# Mutating an antibody Fv against a Neisseriaceae DNA repair protein

Target, a DNA repair protein from Neisseriaceae: MNDLLSYKGYEGTVQYSKEDDCLHGRVLHIRSVLGYGGETLAEVKAMFEQAVDEYLVMCAEEGISPEKPYKGSLNVRLGAELHRQAAAMAARQHTSLNDLIVQAVERQVRETLPA

Starting Fv, numbered sequentially along each chain: VH: QVQLVQSGAEVKKPGSSVKVSCKASGGNVSRLDIGWVRQAPGQGLEWVGSVSFRNGRTNYARKFQGRVTITADKSSNIAYMELTSLRFEDTAVYYCAREDPGHINISPLLGREPEDVWGQGTTVTVSS VL: QSALTQPPSASGSPGQSVTISCTGTYNDVDIIELLSWYQQHAGKVPKLMIFEASKRPSGVPDRFSGSKSGNTASLTVSGLQAEDEADYYCSSTVVWKRILVFGGGTKLTVL

Backbone model:
Amino acid sequence: MNDLLSYKGYEGTVQYSKEDDCLHGRVLHIRSVLGYGGETLAEVKAMFEQAVDEYLVMCAEEGISPEKPYKGSLNVRLGAELHRQAAAMAARQHTSLNDLIVQAVERQVRETLPA
Amino acid sequence: QVQLVQSGAEVKKPGSSVKVSCKASGGNVSRLDIGWVRQAPGQGLEWVGSVSFRNGRTNYARKFQGRVTITADKSSNIAYMELTSLRFEDTAVYYCAREDPGHINISPLLGREPEDVWGQGTTVTVSS
Amino acid sequence: QSALTQPPSASGSPGQSVTISCTGTYNDVDIIELLSWYQQHAGKVPKLMIFEASKRPSGVPDRFSGSKSGNTASLTVSGLQAEDEADYYCSSTVVWKRILVFGGGTKLTVL
Repeated sequence: MNDLLSYKGYEGTVQYSKEDDCLHGRVLHIRSVLGYGGETLAEVKAMFEQAVDEYLVMCAEEGISPEKPYKGSLNVRLGAELHRQAAAMAARQHTSLNDLIVQAVERQVRETLPA
Repeated sequence: QVQLVQSGAEVKKPGSSVKVSCKASGGNVSRLDIGWVRQAPGQGLEWVGSVSFRNGRTNYARKFQGRVTITADKSSNIAYMELTSLRFEDTAVYYCAREDPGHINISPLLGREPEDVWGQGTTVTVSS
Repeated sequence: QSALTQPPSASGSPGQSVTISCTGTYNDVDIIELLSWYQQHAGKVPKLMIFEASKRPSGVPDRFSGSKSGNTASLTVSGLQAEDEADYYCSSTVVWKRILVFGGGTKLTVL
């Protein structure tokens, strides 16, 4: 299944389990492990939303901020040669390396979006 | 630090029921999950089920579904495991232990070790 | 049948290393990543030795280590000592079923 469940800013997968003849999934892009399952898509969606709500309660009880799956900031490893080339290009274009990378990623994502 | 103390040994006849208690003290019991694990003589560990003090939710191993009821009493901080229709093969030591919730694990976020806390065990003997 | 499979026994001489395997029967990535190892001496309650496949709780000697590869977790006991003679269990959660499972156990003998 290519589409993800979405609830309160969290996304989760849906997969079929042949062994148990049911649907299941997990929340993506956080370090915490949140899982859910059910026999129908409606049940899986309900269990996904319940897992997210319970996770948020647990974070509040511990006095910590819930994880953000997409913070907009990440570390990348370009390798020395690509790093040098990108920095030189950014300088020639009078922009930052960060902005160059953002523009390159934005173009790649836009080129692969469905029509 | 949470401590778990269980009720005493039981001798039961086949077809009867047993209810084992597990009293939690110390630490923050209101957020505690309790798992029940049994071990028959000379055998390995077998998970029976669990209950959350937070919300009363239970989970049972398929093998025990229909014969086991696990509860948590917030007012007394006691969890109970009741097993009905006892058989000879239910003879075992029954442990309660602290568990993380089965479907949610935030330990990586907290950077915290799990608490490794077990009750002392309750011997249940089923004999005629 | 348990979702986690262990060999029934393992042995080694003092000072050597012994590795105990635990293989998942589900194709569930989380069962290996969330796997714990417990040590149980005769007549005692189990003691947590490894959690999250490779993390060691405070107070557990660093000669106990955990690792994973594919659908298999491994407990390695290096510098084997007589007190390491015990039963060892792997355990994990099938997260989406909200159930916990134990392997069948491995009796470790120190020769």

All structures and binding changes here were predicted by computation, not measured.

## Round 1

Heavy-chain His103 to Lys and Pro108 to Asp, both in CDR-H3, were combined with light-chain Trp96 to Met in CDR-L3. The design ranked worse than the starting Fv, which remained the reference.

The tryptophan had spread across target Ser17, Asp20, Cys22, His24 and Tyr36, whereas methionine reached only His24. Lysine lost the histidine's hydrogen bonds to target Glu54 and the Gly35 backbone, and aspartate only grazed target Arg31, where proline had rested. Any of these could have contributed.

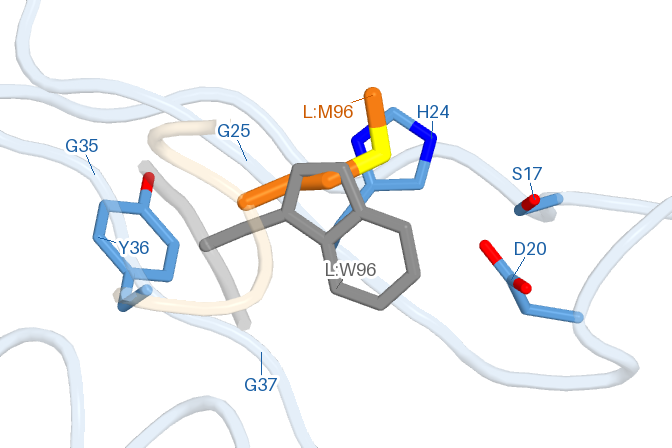
Light-chain Trp96 to Met near target Asp20, His24 and Tyr36, with the old side chain gray, the new one orange and target residues blue. Each close-up shows one of several predicted models, with close polar atoms joined by dashes; the text counts only contacts that most of the models share.

## Round 2

Heavy-chain Arg54 to Tyr in CDR-H2, together with light-chain Trp96 to Leu, gave a large predicted loss and was dropped.

The mutations removed the charge that had paired with target Glu61 and the broad ring that had covered the patch around target His24. The variant could not be placed reliably on the target, so its new contacts were unknown.

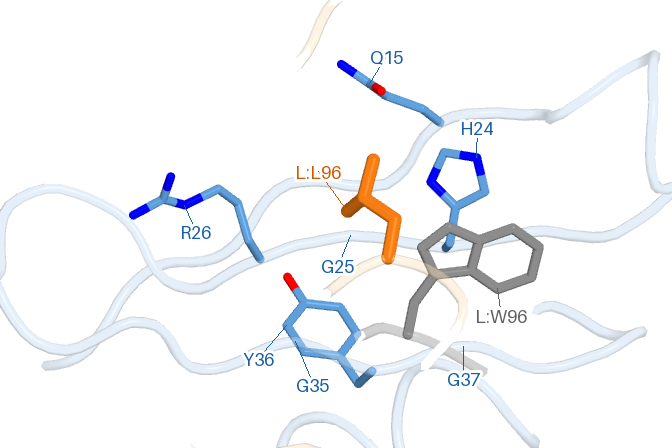
Light-chain Trp96 to Leu, with target His24, Gly35 and Tyr36.

## Round 3

Heavy-chain Ile104 to Arg in CDR-H3 was paired with light-chain Trp96 to Asn. The pair ranked worse, and the reference stood.

Isoleucine had nestled among target Leu34, Ala51, Glu54 and Met58. Arginine exchanged that packing for a salt bridge to Glu54, while the small, polar asparagine kept only target His24. The new charge pair apparently could not offset the packing lost at both sites.

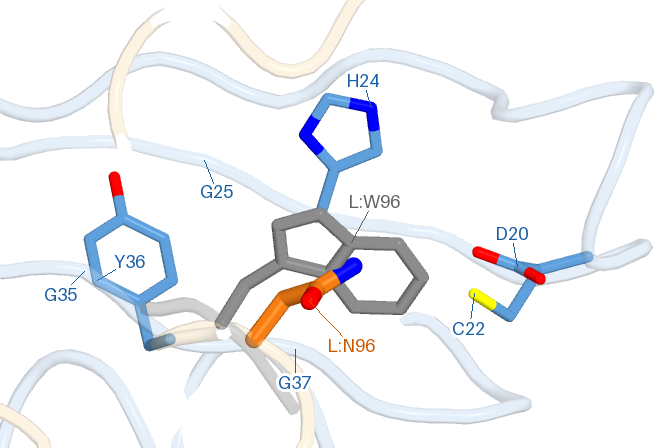
Light-chain Trp96 to Asn, with target Cys22, His24 and Tyr36.

## Round 4

Three heavy-chain CDR-H3 mutations, Ile106 to Arg, Leu109 to Ile and Leu110 to Ile, left the ranking about the same and were not kept.

Arginine gave up packing against target Ser32, Tyr55 and Met58. Heavy-chain Ile109 left target Ile64 and Glu67, and heavy-chain Ile110 held Ile64 but lost target Glu62. New contacts elsewhere, including a salt bridge from light-chain Arg98 to target Glu54, may have compensated.

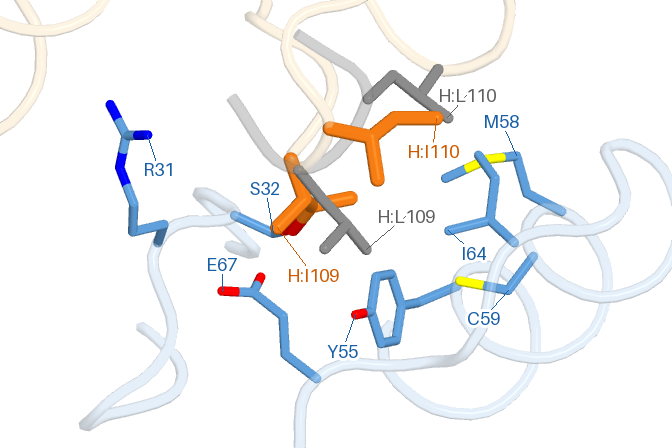
Heavy-chain Leu109 to Ile and Leu110 to Ile, with target Arg31, Ile64 and Glu67.

## Round 5

With heavy-chain His103 to Val and Asn105 to Val, predicted binding was essentially unchanged, so the reference stayed.

Heavy-chain Val103 lost the hydrogen bonds to target Gly35 and Glu54. Heavy-chain Val105 preserved the backbone hydrogen bond to target Val33, which uses no side-chain atoms, and added nonpolar contact with it. Nearby, heavy-chain Ser107 engaged target Arg31 and Ser32. The additions and losses seemed to cancel.

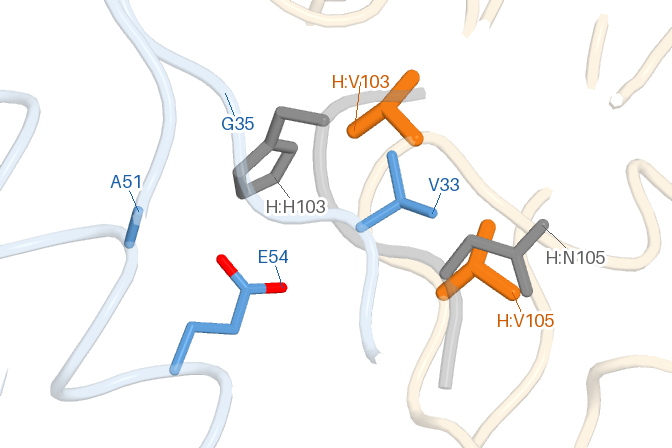
Heavy-chain His103 to Val and Asn105 to Val, with target Val33, Gly35 and Glu54.

## Round 6

Heavy-chain Asn105 to Gln and light-chain Val95 to Thr, in CDR-L3, produced a predicted gain. This design became the reference.

Glutamine maintained the backbone bond to target Val33. Threonine, shaped like valine but more polar, stayed against Val33 and lost target Gly35. Heavy-chain His103 picked up target Ala51, and heavy-chain Ser107 engaged target Arg31 and Ser32, while heavy-chain Pro108 and Leu109 lost contacts. The benefit may therefore have come from how CDR-H3 settled.

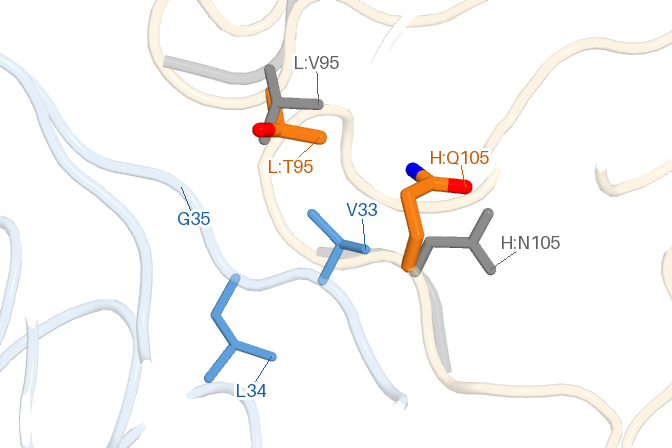
Light-chain Val95 to Thr and heavy-chain Asn105 to Gln, with target Val33, Leu34 and Gly35.

## Round 7

Heavy-chain Gln105 to Ser was tried with the reversion of light-chain Thr95 to Val. The result ranked worse and was discarded.

Serine still made the backbone bond to target Val33, and valine regained target Gly35. Heavy-chain Ser107 released target Arg31 and Ser32 as heavy-chain Pro108 and Leu109 recovered their earlier partners. This reversal supported a role for loop placement, without showing which mutation controlled it.

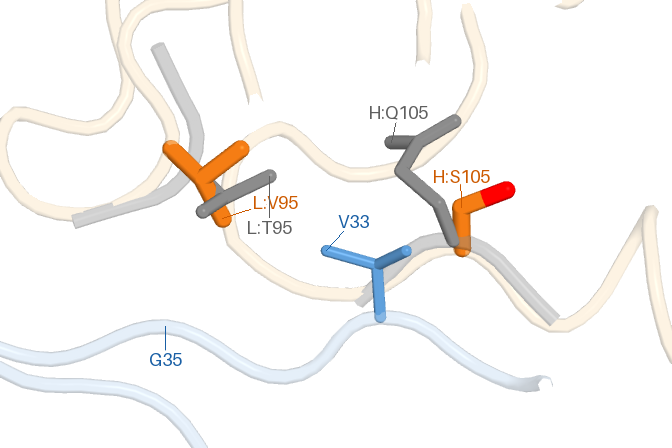
Light-chain Thr95 to Val and heavy-chain Gln105 to Ser, with target Val33 and Gly35.

## Round 8

Heavy-chain Pro101 to Asp in CDR-H3 and light-chain Leu100 to Tyr in CDR-L3 ranked about level with the reference. Neither was carried forward.

Proline had lain against target Met58, which aspartate hardly reached. Light-chain position 100 had no lasting target contact with either side chain. Heavy-chain His103 also lost its backbone bond to target Gly35, suggesting that neither this bond nor the proline contact was indispensable.

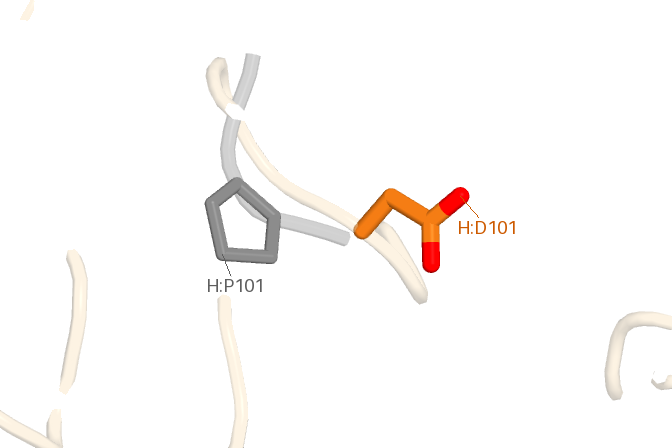
Heavy-chain Pro101 to Asp, with the old binder laid onto the new pose and no target residue close enough to draw.

## Round 9

Heavy-chain Ile104 to Tyr and Gln105 to Asp, plus light-chain Leu34 to Ile in CDR-L1, brought a predicted loss and were set aside.

Tyrosine retained much of the old packing and hydrogen-bonded to target Glu54, but lost target Tyr55. Aspartate no longer made the backbone bond to target Val33, although light-chain Ile34 still touched that residue. The bulky ring or the new charge may have displaced CDR-H3 from the target's backbone.

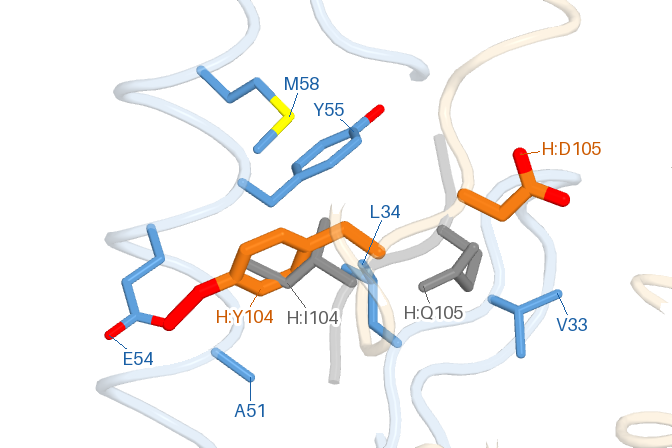
Heavy-chain Ile104 to Tyr and Gln105 to Asp, with target Val33, Glu54, Tyr55 and Met58.

## Round 10

A design carrying heavy-chain Ile104 to Met and light-chain Trp96 to Phe ranked worse, leaving the reference in place.

Methionine kept target Glu54 but lost Leu34, Tyr55 and Met58, suggesting that a long, flexible chain fitted this nonpolar site less well than a compact, branched one. Phenylalanine preserved the tryptophan's contacts except target Gly35, covering more of the patch than methionine or asparagine had.

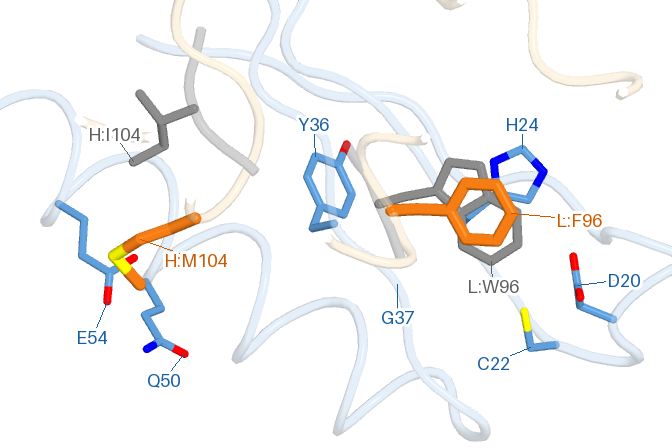
Light-chain Trp96 to Phe and heavy-chain Ile104 to Met, with target Cys22, His24, Tyr36 and Glu54.

## Round 11

Heavy-chain Ile104 to Val and Ile106 to Leu were combined with light-chain Glu33 to Asn in CDR-L1. The design ranked better and became the reference.

Valine held target Leu34, Tyr55 and Met58 while dropping Glu54, and leucine retained target Tyr55 and Met58. Light-chain position 33 made no steady contact before or after. The two aliphatic residues may have fitted together better, or removing a negative charge may have suited this acidic target surface.

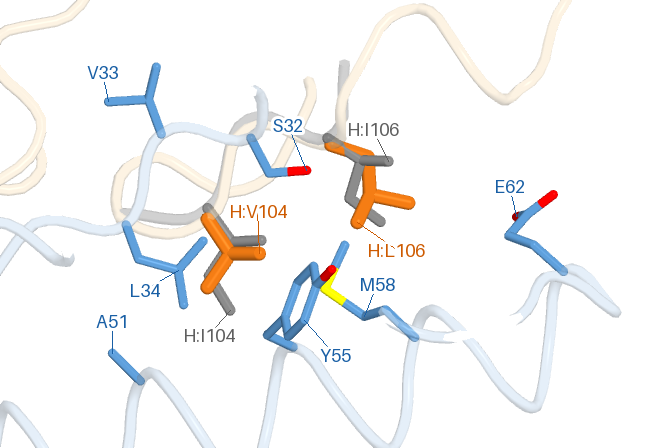
Heavy-chain Ile104 to Val and Ile106 to Leu, with target Leu34, Tyr55 and Met58.

## Round 12

Heavy-chain Leu110 to Ile with light-chain Thr95 to Gln led to a predicted loss. Both were dropped.

Where threonine now only brushed target Val33 and Gly35, glutamine pressed against both and hydrogen-bonded to the Val33 backbone. However, isoleucine loosened the contact with target Glu62, and light-chain Arg98 lost its hydrogen bond to target Gln50. Those costs may have outweighed the added contacts.

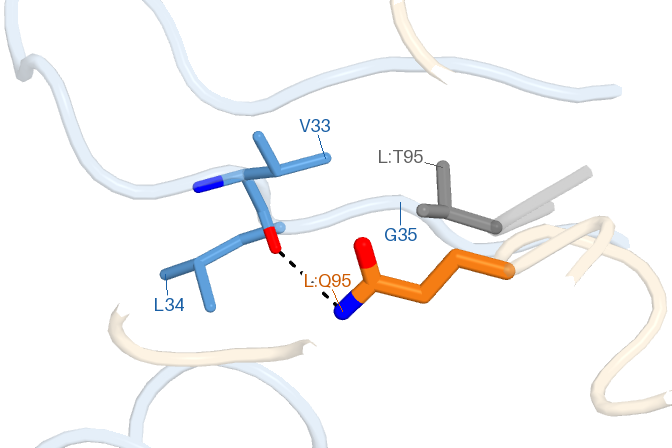
Light-chain Thr95 to Gln, with target Val33, Leu34 and Gly35.

## Round 13

After heavy-chain Leu106 to Asp and light-chain Lys97 to Tyr in CDR-L3, the design ranked far worse and was not retained.

Aspartate abandoned target Tyr55 and Met58, and tyrosine replaced a salt bridge to target Asp20 with packing against Asp20 and Cys22. Heavy-chain His103 also lost its hydrogen bonds. Since arginine at heavy-chain 106 had been tolerated in round 4, lost packing alone seemed an insufficient explanation. Both mutations made the binder more negative, plausibly a liability near so many target carboxylates.

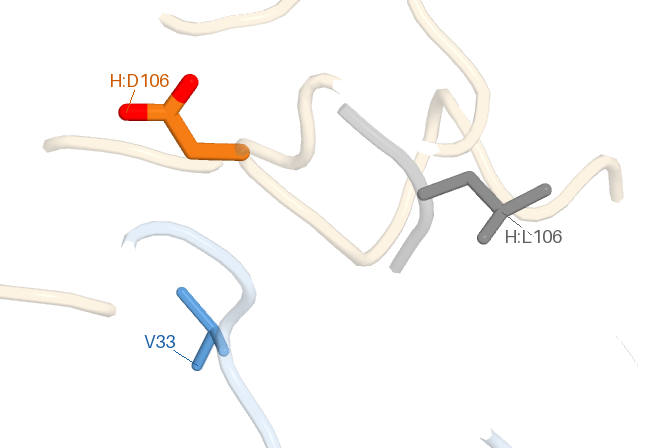
Heavy-chain Leu106 to Asp near target Val33, with the old binder laid onto the new pose.

## Round 14

Heavy-chain Glu113 to Pro in CDR-H3 and light-chain Val94 to Ile in CDR-L3 yielded a predicted gain, and both entered the reference.

Neither position had a steady target contact before or after, so contacts did not explain the result. Proline might have stiffened the loop or helped by removing a negative charge, and isoleucine might have improved packing within the antibody.

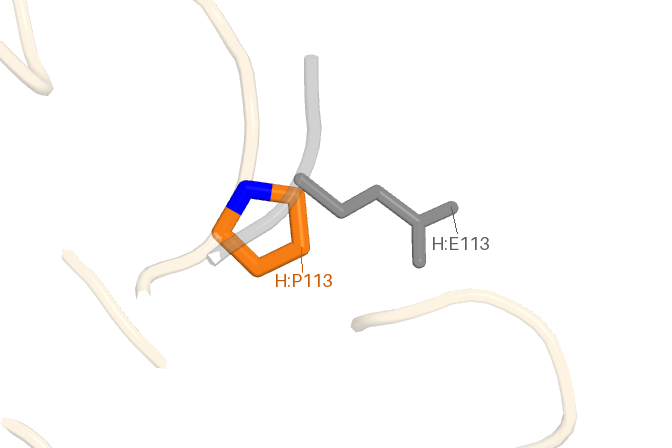
Heavy-chain Glu113 to Pro, with no target residue close enough to draw.

## Round 15

Heavy-chain His103 to Phe and Gln105 to Asn together ranked worse, so the reference was kept.

Phenylalanine preserved the backbone bond to target Gly35 and the packing against target Ala51 and Glu54, but its ring could not hydrogen-bond to Glu54. Asparagine kept the backbone bond to target Val33. The missing hydrogen bond may have mattered, although rounds 4 and 5 had tolerated its loss, and shortening the glutamine was an equally possible cause.

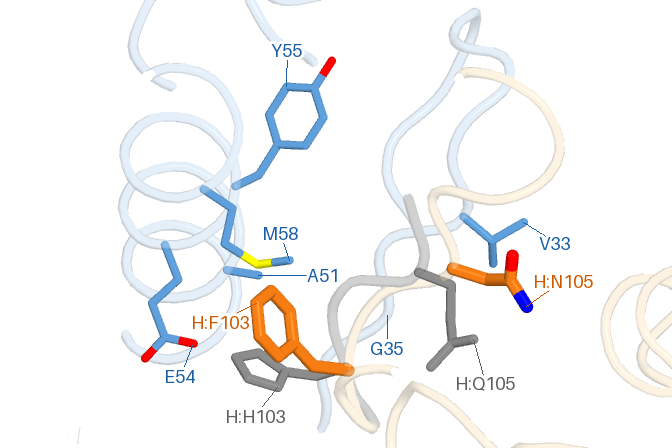
Heavy-chain His103 to Phe and Gln105 to Asn, with target Val33, Gly35, Ala51 and Glu54.

## Round 16

Heavy-chain Val104 to Leu and light-chain Leu34 to His resulted in a predicted loss and were not adopted.

Leucine still met target Leu34, Tyr55 and Met58 but lost Ala51. Histidine remained against target Val33, placing a polar ring on a nonpolar side chain. The contacts changed little, so poorer shape or polarity matching was only a tentative explanation.

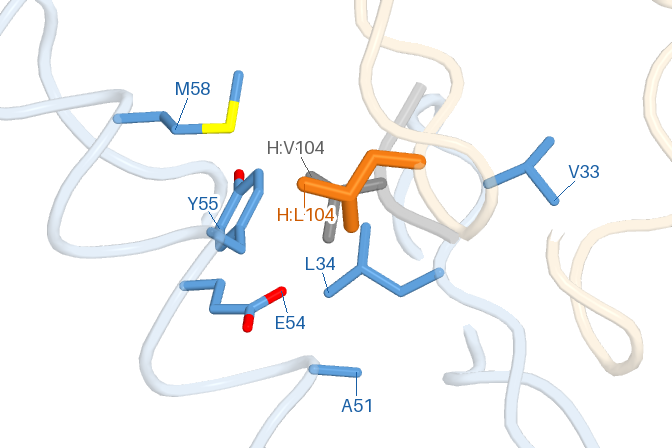
Heavy-chain Val104 to Leu, with target Leu34, Ala51, Tyr55 and Met58.

## The final design

The round 14 design was the best overall, ranking far better than the start, with a confidently predicted interface. It carried heavy-chain Ile104 to Val, Asn105 to Gln, Ile106 to Leu and Glu113 to Pro, plus light-chain Glu33 to Asn, Val94 to Ile and Val95 to Thr.

Final Fv: VH: QVQLVQSGAEVKKPGSSVKVSCKASGGNVSRLDIGWVRQAPGQGLEWVGSVSFRNGRTNYARKFQGRVTITADKSSNIAYMELTSLRFEDTAVYYCAREDPGHVQLSPLLGRPPEDVWGQGTTVTVSS VL: QSALTQPPSASGSPGQSVTISCTGTYNDVDIINLLSWYQQHAGKVPKLMIFEASKRPSGVPDRFSGSKSGNTASLTVSGLQAEDEADYYCSSTITWKRILVFGGGTKLTVL

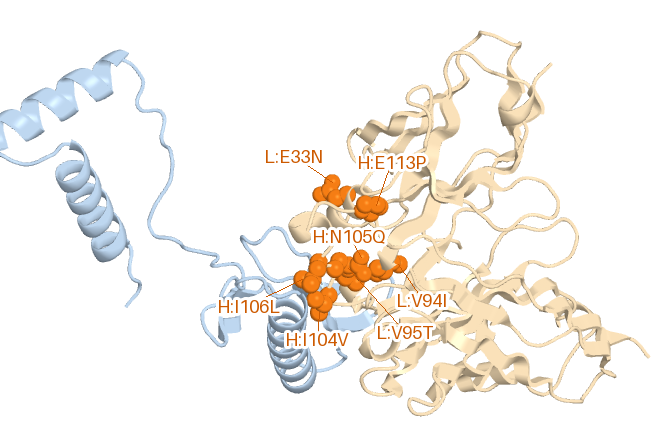
The final complex, with the target pale blue, the binder pale orange and side chains that differ from the start as orange spheres.

## What this target wants from a binder

Mutations always came in groups, so preferences at single positions were inferred. In the heavy chain, the predictions favored compact aliphatic residues, Val104 and Leu106, against target Tyr55 and Met58. Beside them, His103 and Gln105 paired with the backbone of target Gly35 and Val33. In the light chain, they favored the broad aromatic Trp96 over target Cys22, His24 and Tyr36, with a small Thr95 alongside and nonpolar Leu34 against target Val33.

Complementary charges surrounded this core. Heavy-chain Arg54, Arg57 and Arg112 met target Glu61, Glu54 and Glu62, respectively, while light-chain Lys97 and Asp30 met target Asp20 and Arg26.

The predictions disfavored designs that replaced light-chain Trp96, put longer or bulkier residues at heavy-chain 104, placed aspartate at heavy-chain 105 or 106, or removed the positive charge of heavy-chain Arg54 or light-chain Lys97.